User: The target is TATA-box-binding protein from Dothideomycetidae.

Target sequence: MRIREPKTTALIFASGKMVVTGAKSEDDVKLASRKYTRVLQKLGFNTKFTEFKTQNIVASCDIKFPVRLEGLANRHHMFSSYESELFPGLIYCMMKPKVVLLIFVSGKLVLTGAKVREELYQAFELIYPVLSDFRKT

Starting minibinder: MKFYDIVIVDNGKKKKGKKITEIMYLYVPIDDNEENYVYQEYTVIDEDGADTIKPKIGFYKKNR

Co-folded model of the target and the binder:
């Protein structure tokens, strides 16, 4: 099931649980979830919005400079996996906060594995100086 | 920073003891022309008391 405002997708289970993806803010998640619940109620399901649990938050951003991934991987070998033939980005497994960062040559980042937005912001603040050290000139 | 949330909403009143596994995908573009994506594959398990999501990460390039 999909709605356009906010743009999201829902999987709805016979148990009454829903999985909602694609929301860009906590307010959007709540709004979309209420809309899905109202649709189900109109279809005759005995449902209501009672519980909200974030399972994962994904973020993307652009630091706007290119990065030497091979150098980064060598210096941070314990946290890095870089096999460009398998995956074009560097996989950085940060341990505190426990977040996975996907780092691309272009300076595009994807951060995942957080349950709260603060972990994503903290991970970004920690990785940014490292990325700057490996800026491709 | 653009966010993409994955959230479970429990309606609290309707419960069936039925084990169901579903797969969901989240695609995140990694270039300005939106030809290259990271995707995350979520295995969603609906068991009594279980609401587990186990992501896998992959790369997807649109064919032209």
């Amino acid at each position: 099931m999909r709605i356009r405002e906010p743009k999201t997708t829902a999987l709805i289970f016979a148990s009454g649980k829903m999985v909602v993806t694609g929301a860009k803010s906590e307010d959007d998640v709540k709004l979309a979830s209420r809309k899905y619940t109202r649709v189900l109620q109109k279809l005759g399901f005995n449902t209501k919005f009672t519980e909200f649990k974030t399972q994962n938050i994904v973020a993307s951003c652009d630091i706007k400079f290119p990065v030497r991934l091979e150098g980064l991987a060598n210096r941070h070998h314990m946290f890095s996996s870089y096999e460009s033939e398998l995956f074009p980005g560097l996989i950085y497994c940060m341990m505190k906060p426990k977040v996975v960062l996907l780092i691309f040559v272009s300076g595009k980042l994807v951060l995942t594995g957080a349950k709260v937005r603060e972990e994503l912001y903290q991970a970004f603040e920690l990785i940014y100086p490292v990325l700057s050290d490996f800026r491709k000139t | 920073m653009k966010f993409y949330d994955i959230v479970i909403v429990d309606n609290g009143k309707k419960k069936k003891g039925k084990k169901i596994t579903e797969i969901m995908y989240l695609y995140v573009p990694i270039d300005d022309n939106e030809e290259n994506y990271v995707y995350q594959e979520y295995t969603v398990i609906d068991e009594d008391g279980a609401d587990t999501i186990k992501p896998k990460i992959g790369f997807y390039k649109k064919n032209r």

Reply: All structures and binding effects here are model predictions, so experiments might show something different.

User: The first mutant changes binder Phe3 to Tyr and Ile30 to Ala. Phe3 sits among target Ile57, Ala59, Arg117, Leu120 and Tyr121, and loop residue Ile30 touches target Phe104. What happens?

Reply: It is predicted to bind far worse, with no reliable placement on the target, so the starting design remains the baseline. Burying a hydroxyl or shrinking a hydrophobic contact could each be responsible.

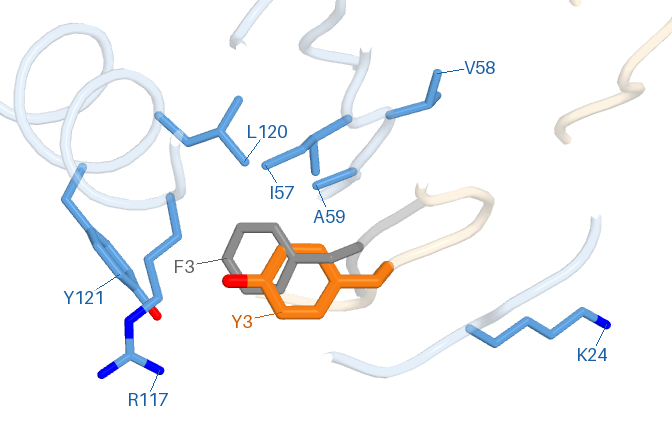
Phe3 to Tyr near target Ile57, Arg117 and Tyr121, with the old side chain gray, the new one orange and target residues blue. In every panel, a dashed line is a polar contact in that particular model; the discussion ignores those that don't recur across predictions.

User: What about Tyr42 to Phe with Val44 to Leu, in the binder's third strand? Tyr42 hydrogen-bonds to target Asn56, and Val44 touches target Phe13.

Reply: Predicted binding is about the same, and neither is kept. Phe42 rests against Asn56 and Leu44 still meets Phe13, suggesting that the hydrogen bond is dispensable.

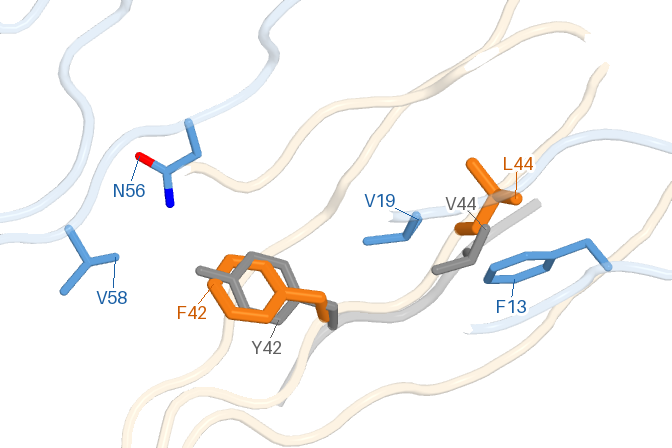
Tyr42 to Phe and Val44 to Leu, with target Phe13 and Asn56.

User: And Lys15 to Phe with Leu26 to Ala? Loop residue Lys15 grazes target Ser15, while second-strand Leu26 lies against target Val58.

Reply: This is a poorer predicted binder, and its position is uncertain. Alanine may leave Val58 uncovered, though the loop substitution could also matter.

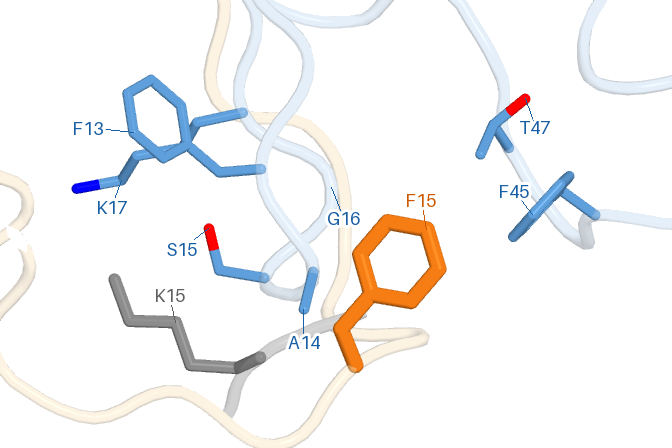
Lys15 to Phe, overlaid on the baseline's pose, near target Phe13, Ser15 and Lys17.

User: How does Phe3 to Leu fare alone, in the pocket around target Ile57 and Tyr121?

Reply: It is level by the score, so Phe3 stays. Leucine only brushes the pocket, and binder Asp5 loses its salt bridge to target Arg117 while gaining hydrogen bonds to the target backbone. These shifts may offset each other.

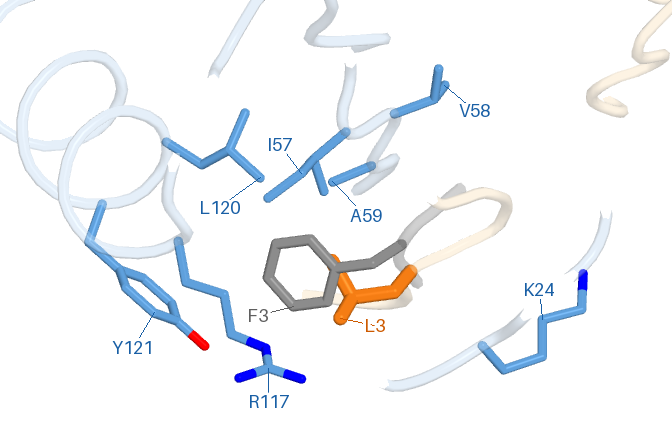
Phe3 to Leu among target Ile57, Ala59, Leu120 and Tyr121.

User: Next are Asp5 to Tyr and Ile57 to Thr. First-strand Asp5 contacts target Gly22, Ala23, Val29, Ile57 and Arg117. The binder's own Ile57, in its fourth strand, touches target Phe87 and Leu102.

Reply: The pair is predicted to stabilize the complex and becomes the baseline. Tyr5 gives up the salt bridge but spreads across target Ala23 through Glu26, Val29, Thr54 and Ile57, while Thr57 keeps the old partners. The ring's broader packing is a plausible cause, although the substitutions are not separated.

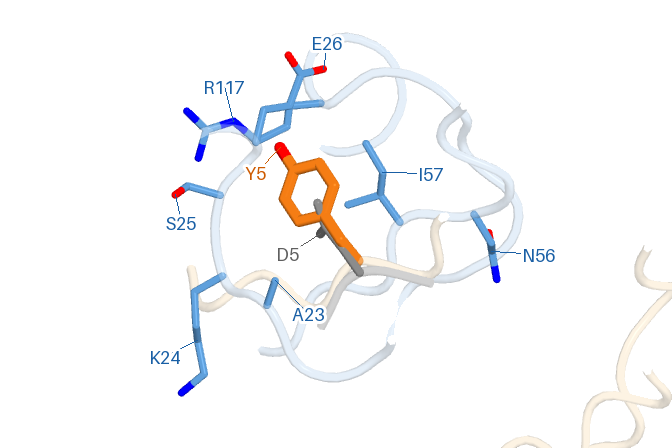
Asp5 to Tyr beside target Lys24, Glu26, Ile57 and Arg117.

User: Third-strand Asp46 touches target Phe13 and hydrogen-bonds to Ser15. What does Asp46 to Glu do?

Reply: Predicted binding hardly changes, and Asp46 stays. Glutamate makes both contacts too, so either length of acidic side chain seems to fit.

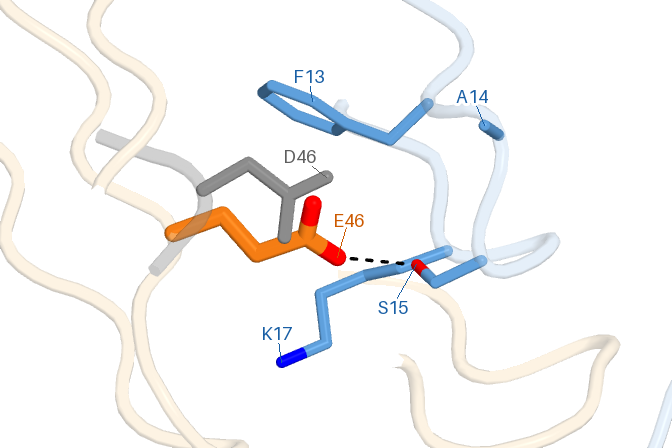
Asp46 to Glu with target Phe13, Ser15 and Lys17.

User: And Glu22 to Ile, where the second strand lies over target Leu11 and Phe13?

Reply: The mutant is inferior by the score. Ile22 retains only Phe13, and binder Val44 also loses Leu11. A long, flexible side chain may cover this patch better than a branched one, even if it is less hydrophobic.

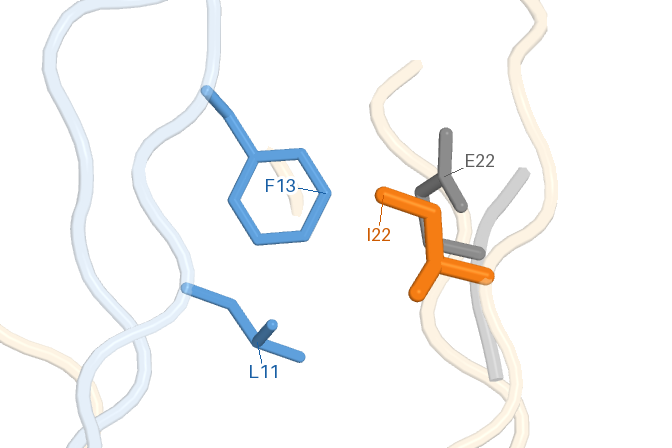
Glu22 to Ile beside target Leu11 and Phe13.

User: Consider Ile6 to Thr, Met24 to Gln, Glu35 to Asp and Thr57 to Ile. On the target, Ile6 touches Thr21 and Asn56, Met24 covers Ala10, Leu11, Val19 and Thr21, and Thr57 meets Phe87 and Leu102. Binder Glu35 has no lasting partner.

Reply: This mutant is predicted to bind worse. Thr6 hydrogen-bonds to target Thr21, and Gln24 to the backbone of target Thr9, but Gln24 loses Ala10 and Val19. Contacts at the other two positions are unchanged. A polar amide may suit that hydrophobic patch poorly, though no substitution is isolated.

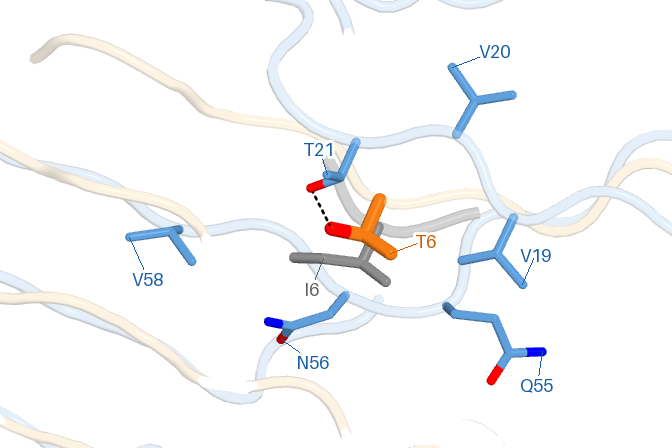
Ile6 to Thr near target Thr21, Gln55 and Asn56.

User: What of Tyr4 to Phe with Asp32 to Gly? Tyr4 rests on target Lys24 and Val58, and loop residue Asp32 forms a salt bridge with target Lys108.

Reply: They are predicted to destabilize the complex greatly, leaving no dependable pose. Glycine removes a polar partner for Lys108 and may loosen the loop, but the missing tyrosine hydroxyl cannot be ruled out.

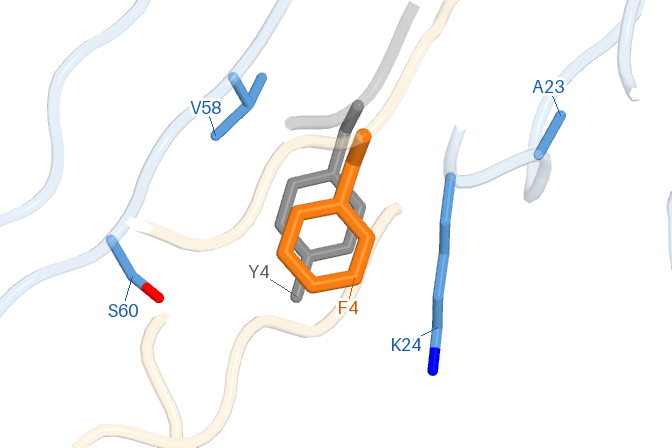
Tyr4 to Phe with target Lys24, Val58 and Ser60.

User: What happens with Ile6 to Val and Met24 to Val? Both old residues touch target Thr21, with Ile6 also reaching Asn56, and Met24 reaching Ala10, Leu11 and Val19.

Reply: The mutant is comparable by the score and is not kept. Val6 preserves the backbone pairing and the Thr21 contact, whereas Val24 meets only Leu11. Binder Gln40 gains a hydrogen bond to target Asn56. Smaller nonpolar side chains appear tolerable here.

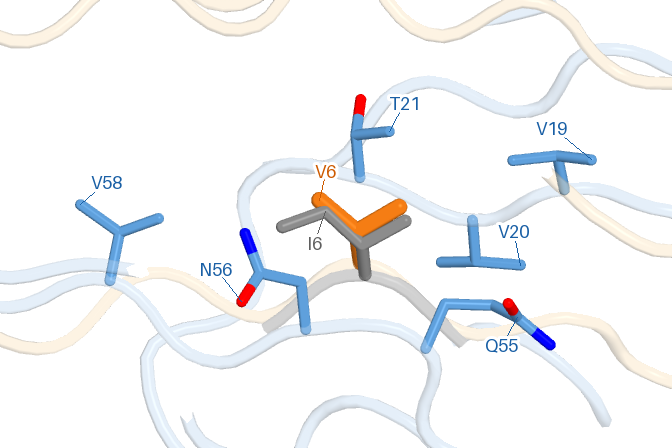
Ile6 to Val near target Thr21, Gln55 and Asn56.

User: Another mutant combines Met1 to Arg, Lys2 to Pro, Val7 to Ile and Ala50 to Leu. Met1 touches target Ala59, Cys61, Tyr121 and Phe124, and Lys2 pairs backbones with target Ser60. Val7 meets target Val29, Phe52 and Thr54, and Ala50 meets target Phe13 and Lys17.

Reply: It is a far poorer predicted binder, without a trustworthy arrangement. Proline cannot donate a backbone hydrogen bond, arginine brings charge to a hydrophobic patch, and the other two add bulk. Any of these might contribute.

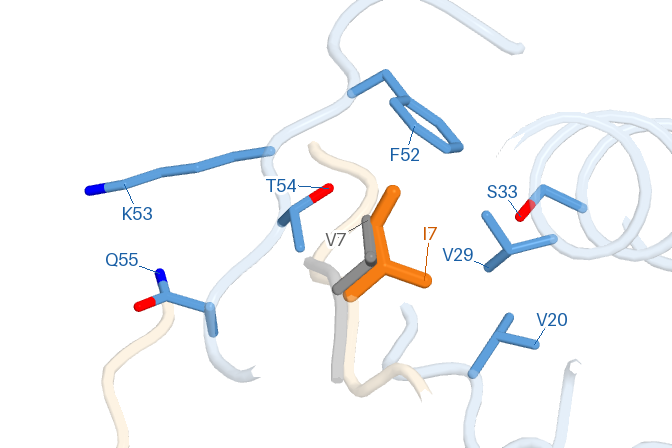
Val7 to Ile among target Val29, Phe52 and Thr54.

User: How about Val7 to Ala with Glu22 to Lys? Val7 points toward target Val29, Phe52 and Thr54, and Glu22 lies over target Leu11 and Phe13.

Reply: This is a better predicted binder, and both substitutions join the baseline. Ala7 keeps Phe52 and its backbone bond to target Val20. Lys22 retains both partners and adds a hydrogen bond to the backbone of target Ile12. That bond may help, as may reduced crowding at position 7.

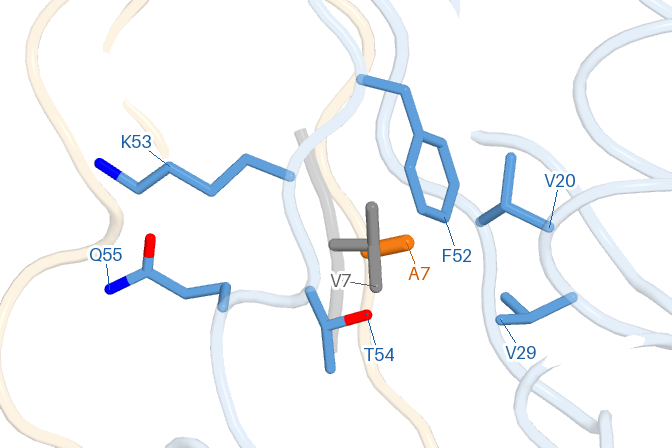
Val7 to Ala with target Val20, Val29 and Phe52.

User: And Tyr4 to Asp with Lys15 to Arg? Tyr4 lies against target Lys24 and Val58, and Lys15 against target Ser15.

Reply: The pair is greatly inferior by the score, and its placement is unreliable. Losing the ring over Val58 seems likelier to matter than exchanging one positive residue for another, though neither is tested alone.

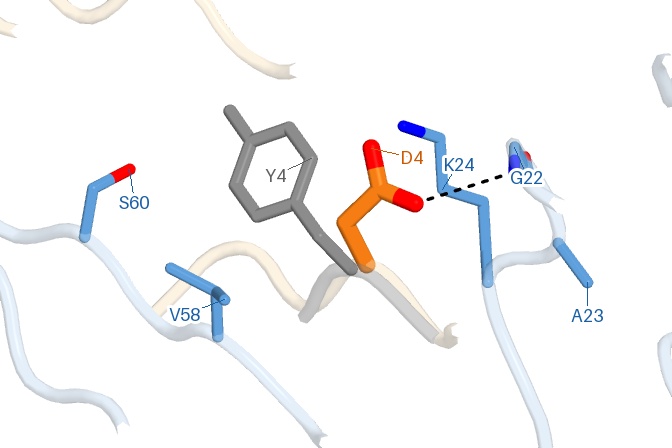
Tyr4 to Asp beside target Lys24 and Val58.

User: Next come Ala7 to Met, Val9 to Asn, Ile30 to Glu and Tyr42 to Pro. On the target, Ala7 touches Phe52, Val9 touches Met18 and Phe49, Ile30 meets Phe104, and Tyr42 hydrogen-bonds to Asn56.

Reply: Together they are predicted to bind far worse, with no credible pose. Two hydrophobic contacts turn polar, methionine may crowd its site and proline may disrupt the third strand, so the cause cannot be assigned.

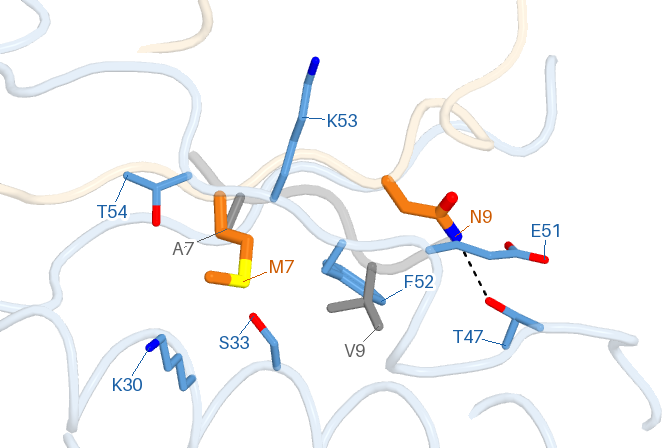
Ala7 to Met and Val9 to Asn near target Ser33, Phe52 and Thr54.

User: What do Met24 to Phe and Asp31 to Trp do? Met24 covers target Leu11, Val19 and Thr21, while loop residue Asp31 grazes target Lys108.

Reply: They are predicted to destabilize the complex greatly. Phe24 keeps those partners and Trp31 reaches target Phe104 and Ser106, but binder Ile20 loses target Phe13 and Lys22 loses its bond to target Ile12. The added bulk may displace the second strand.

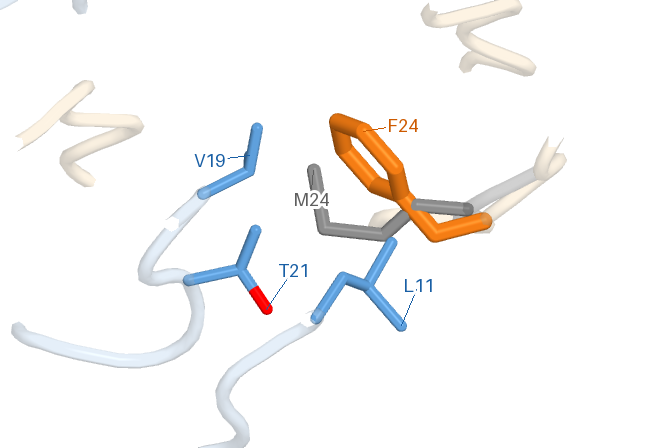
Met24 to Phe over target Leu11, Val19 and Thr21.

User: How do Asp32 to Thr and Val44 to Ala fare? Asp32 pairs with target Lys108, and Val44 touches target Phe13 and Val19.

Reply: The result is a poorer predicted binder. Thr32 scarcely reaches Lys108, and Ala44 retains only Phe13. Either weakened contact could account for it.

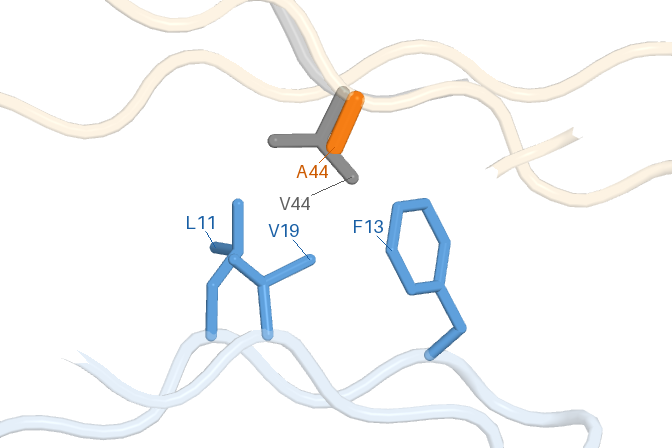
Val44 to Ala with target Leu11, Phe13 and Val19.

User: Fourth-strand Asp51 only brushes target Gln55. What about Asp51 to Ile?

Reply: It is superior by the score and enters the baseline. Ile51 rests on target Lys17, probably against the lysine's hydrocarbon stem. Binder Tyr5 also gains a backbone bond to target Gly22, so some of the benefit may be indirect.

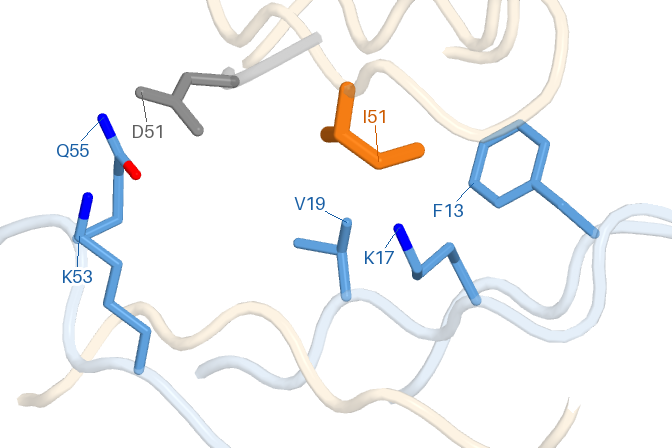
Asp51 to Ile near target Phe13, Lys17 and Gln55.

User: And Val38 to Tyr, where the third strand meets target Leu102, Phe104 and Val110?

Reply: This mutant is predicted to bind far worse. Tyr38 gains target Phe87 but loses Phe104, and binder Tyr5 and Ile6 shed contacts too. The ring may be too large to sit there without shifting the binder.

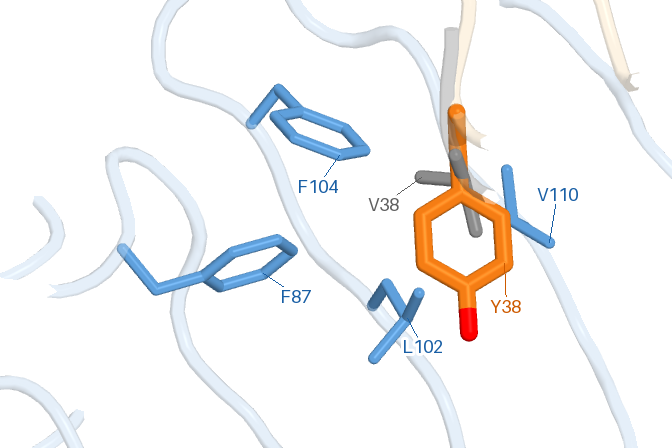
Val38 to Tyr among target Phe87, Leu102, Phe104 and Val110.

User: Consider Ile6 to Thr, Ile20 to Lys, Asp32 to Asn and Ile45 to Thr. Ile6 touches target Thr21 and Asn56, Ile20 meets target Phe13, Asp32 pairs with target Lys108, and Ile45 has no consistent partner.

Reply: The combination is predicted to bind better and becomes the baseline. Thr6 hydrogen-bonds to both Thr21 and Asn56, Lys20 still covers Phe13, Asn32 replaces the salt bridge with a hydrogen bond, and Thr45 stays out of contact. The Thr6 bonds may help, but that substitution also appears in an earlier, inferior mutant, so the credit cannot be assigned.

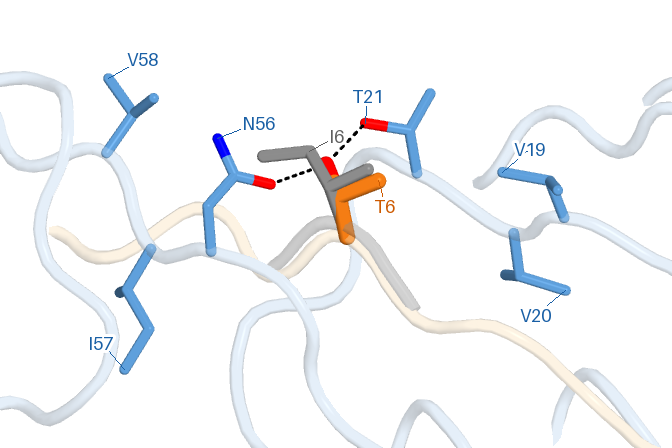
Ile6 to Thr with target Thr21, Asn56 and Val58.

User: Which design is best overall?

Reply: This last baseline, which is far superior to the start by the score. It carries Tyr5, Thr6, Ala7, Lys20, Lys22, Asn32, Thr45, Ile51 and Thr57.

Final sequence: MKFYYTAIVDNGKKKKGKKKTKIMYLYVPIDNNEENYVYQEYTVTDEDGAITIKPKTGFYKKNR

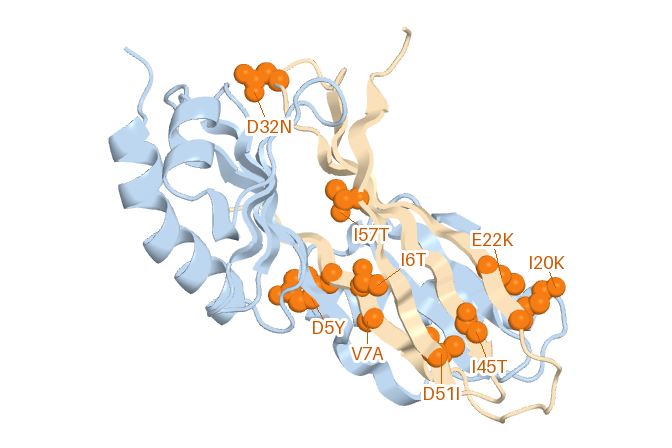
The final complex, with the target pale blue, the binder pale orange and side chains that differ from the start as orange spheres.

User: What does this target want from a binder?

Reply: The predictions favor a first strand that pairs backbones with the target on both sides, along Met18 to Ala23 and Thr50 to Ser60. On the binder, they favor hydrophobic residues at 1, 3 and 9, tyrosines at 4 and 5, threonine at 6 and a small side chain at 7, though several of these preferences rest on combined substitutions.

Over target Leu11, Phe13 and Lys17, the favored binder has a long, flexible residue at 22, modest nonpolar ones at 24 and 44, and isoleucine at 51. Binder Leu26 covers target Val58, Ile30 and Val38 cover target Phe104, and aspartate or asparagine at 32 engages target Lys108.

The predictions disfavor isoleucine at 22 and tyrosine at 38. Less certainly, they argue against prolines in the strands, a ring or amide at 24, and shrinking or charging the hydrophobic residues at 26 and 30.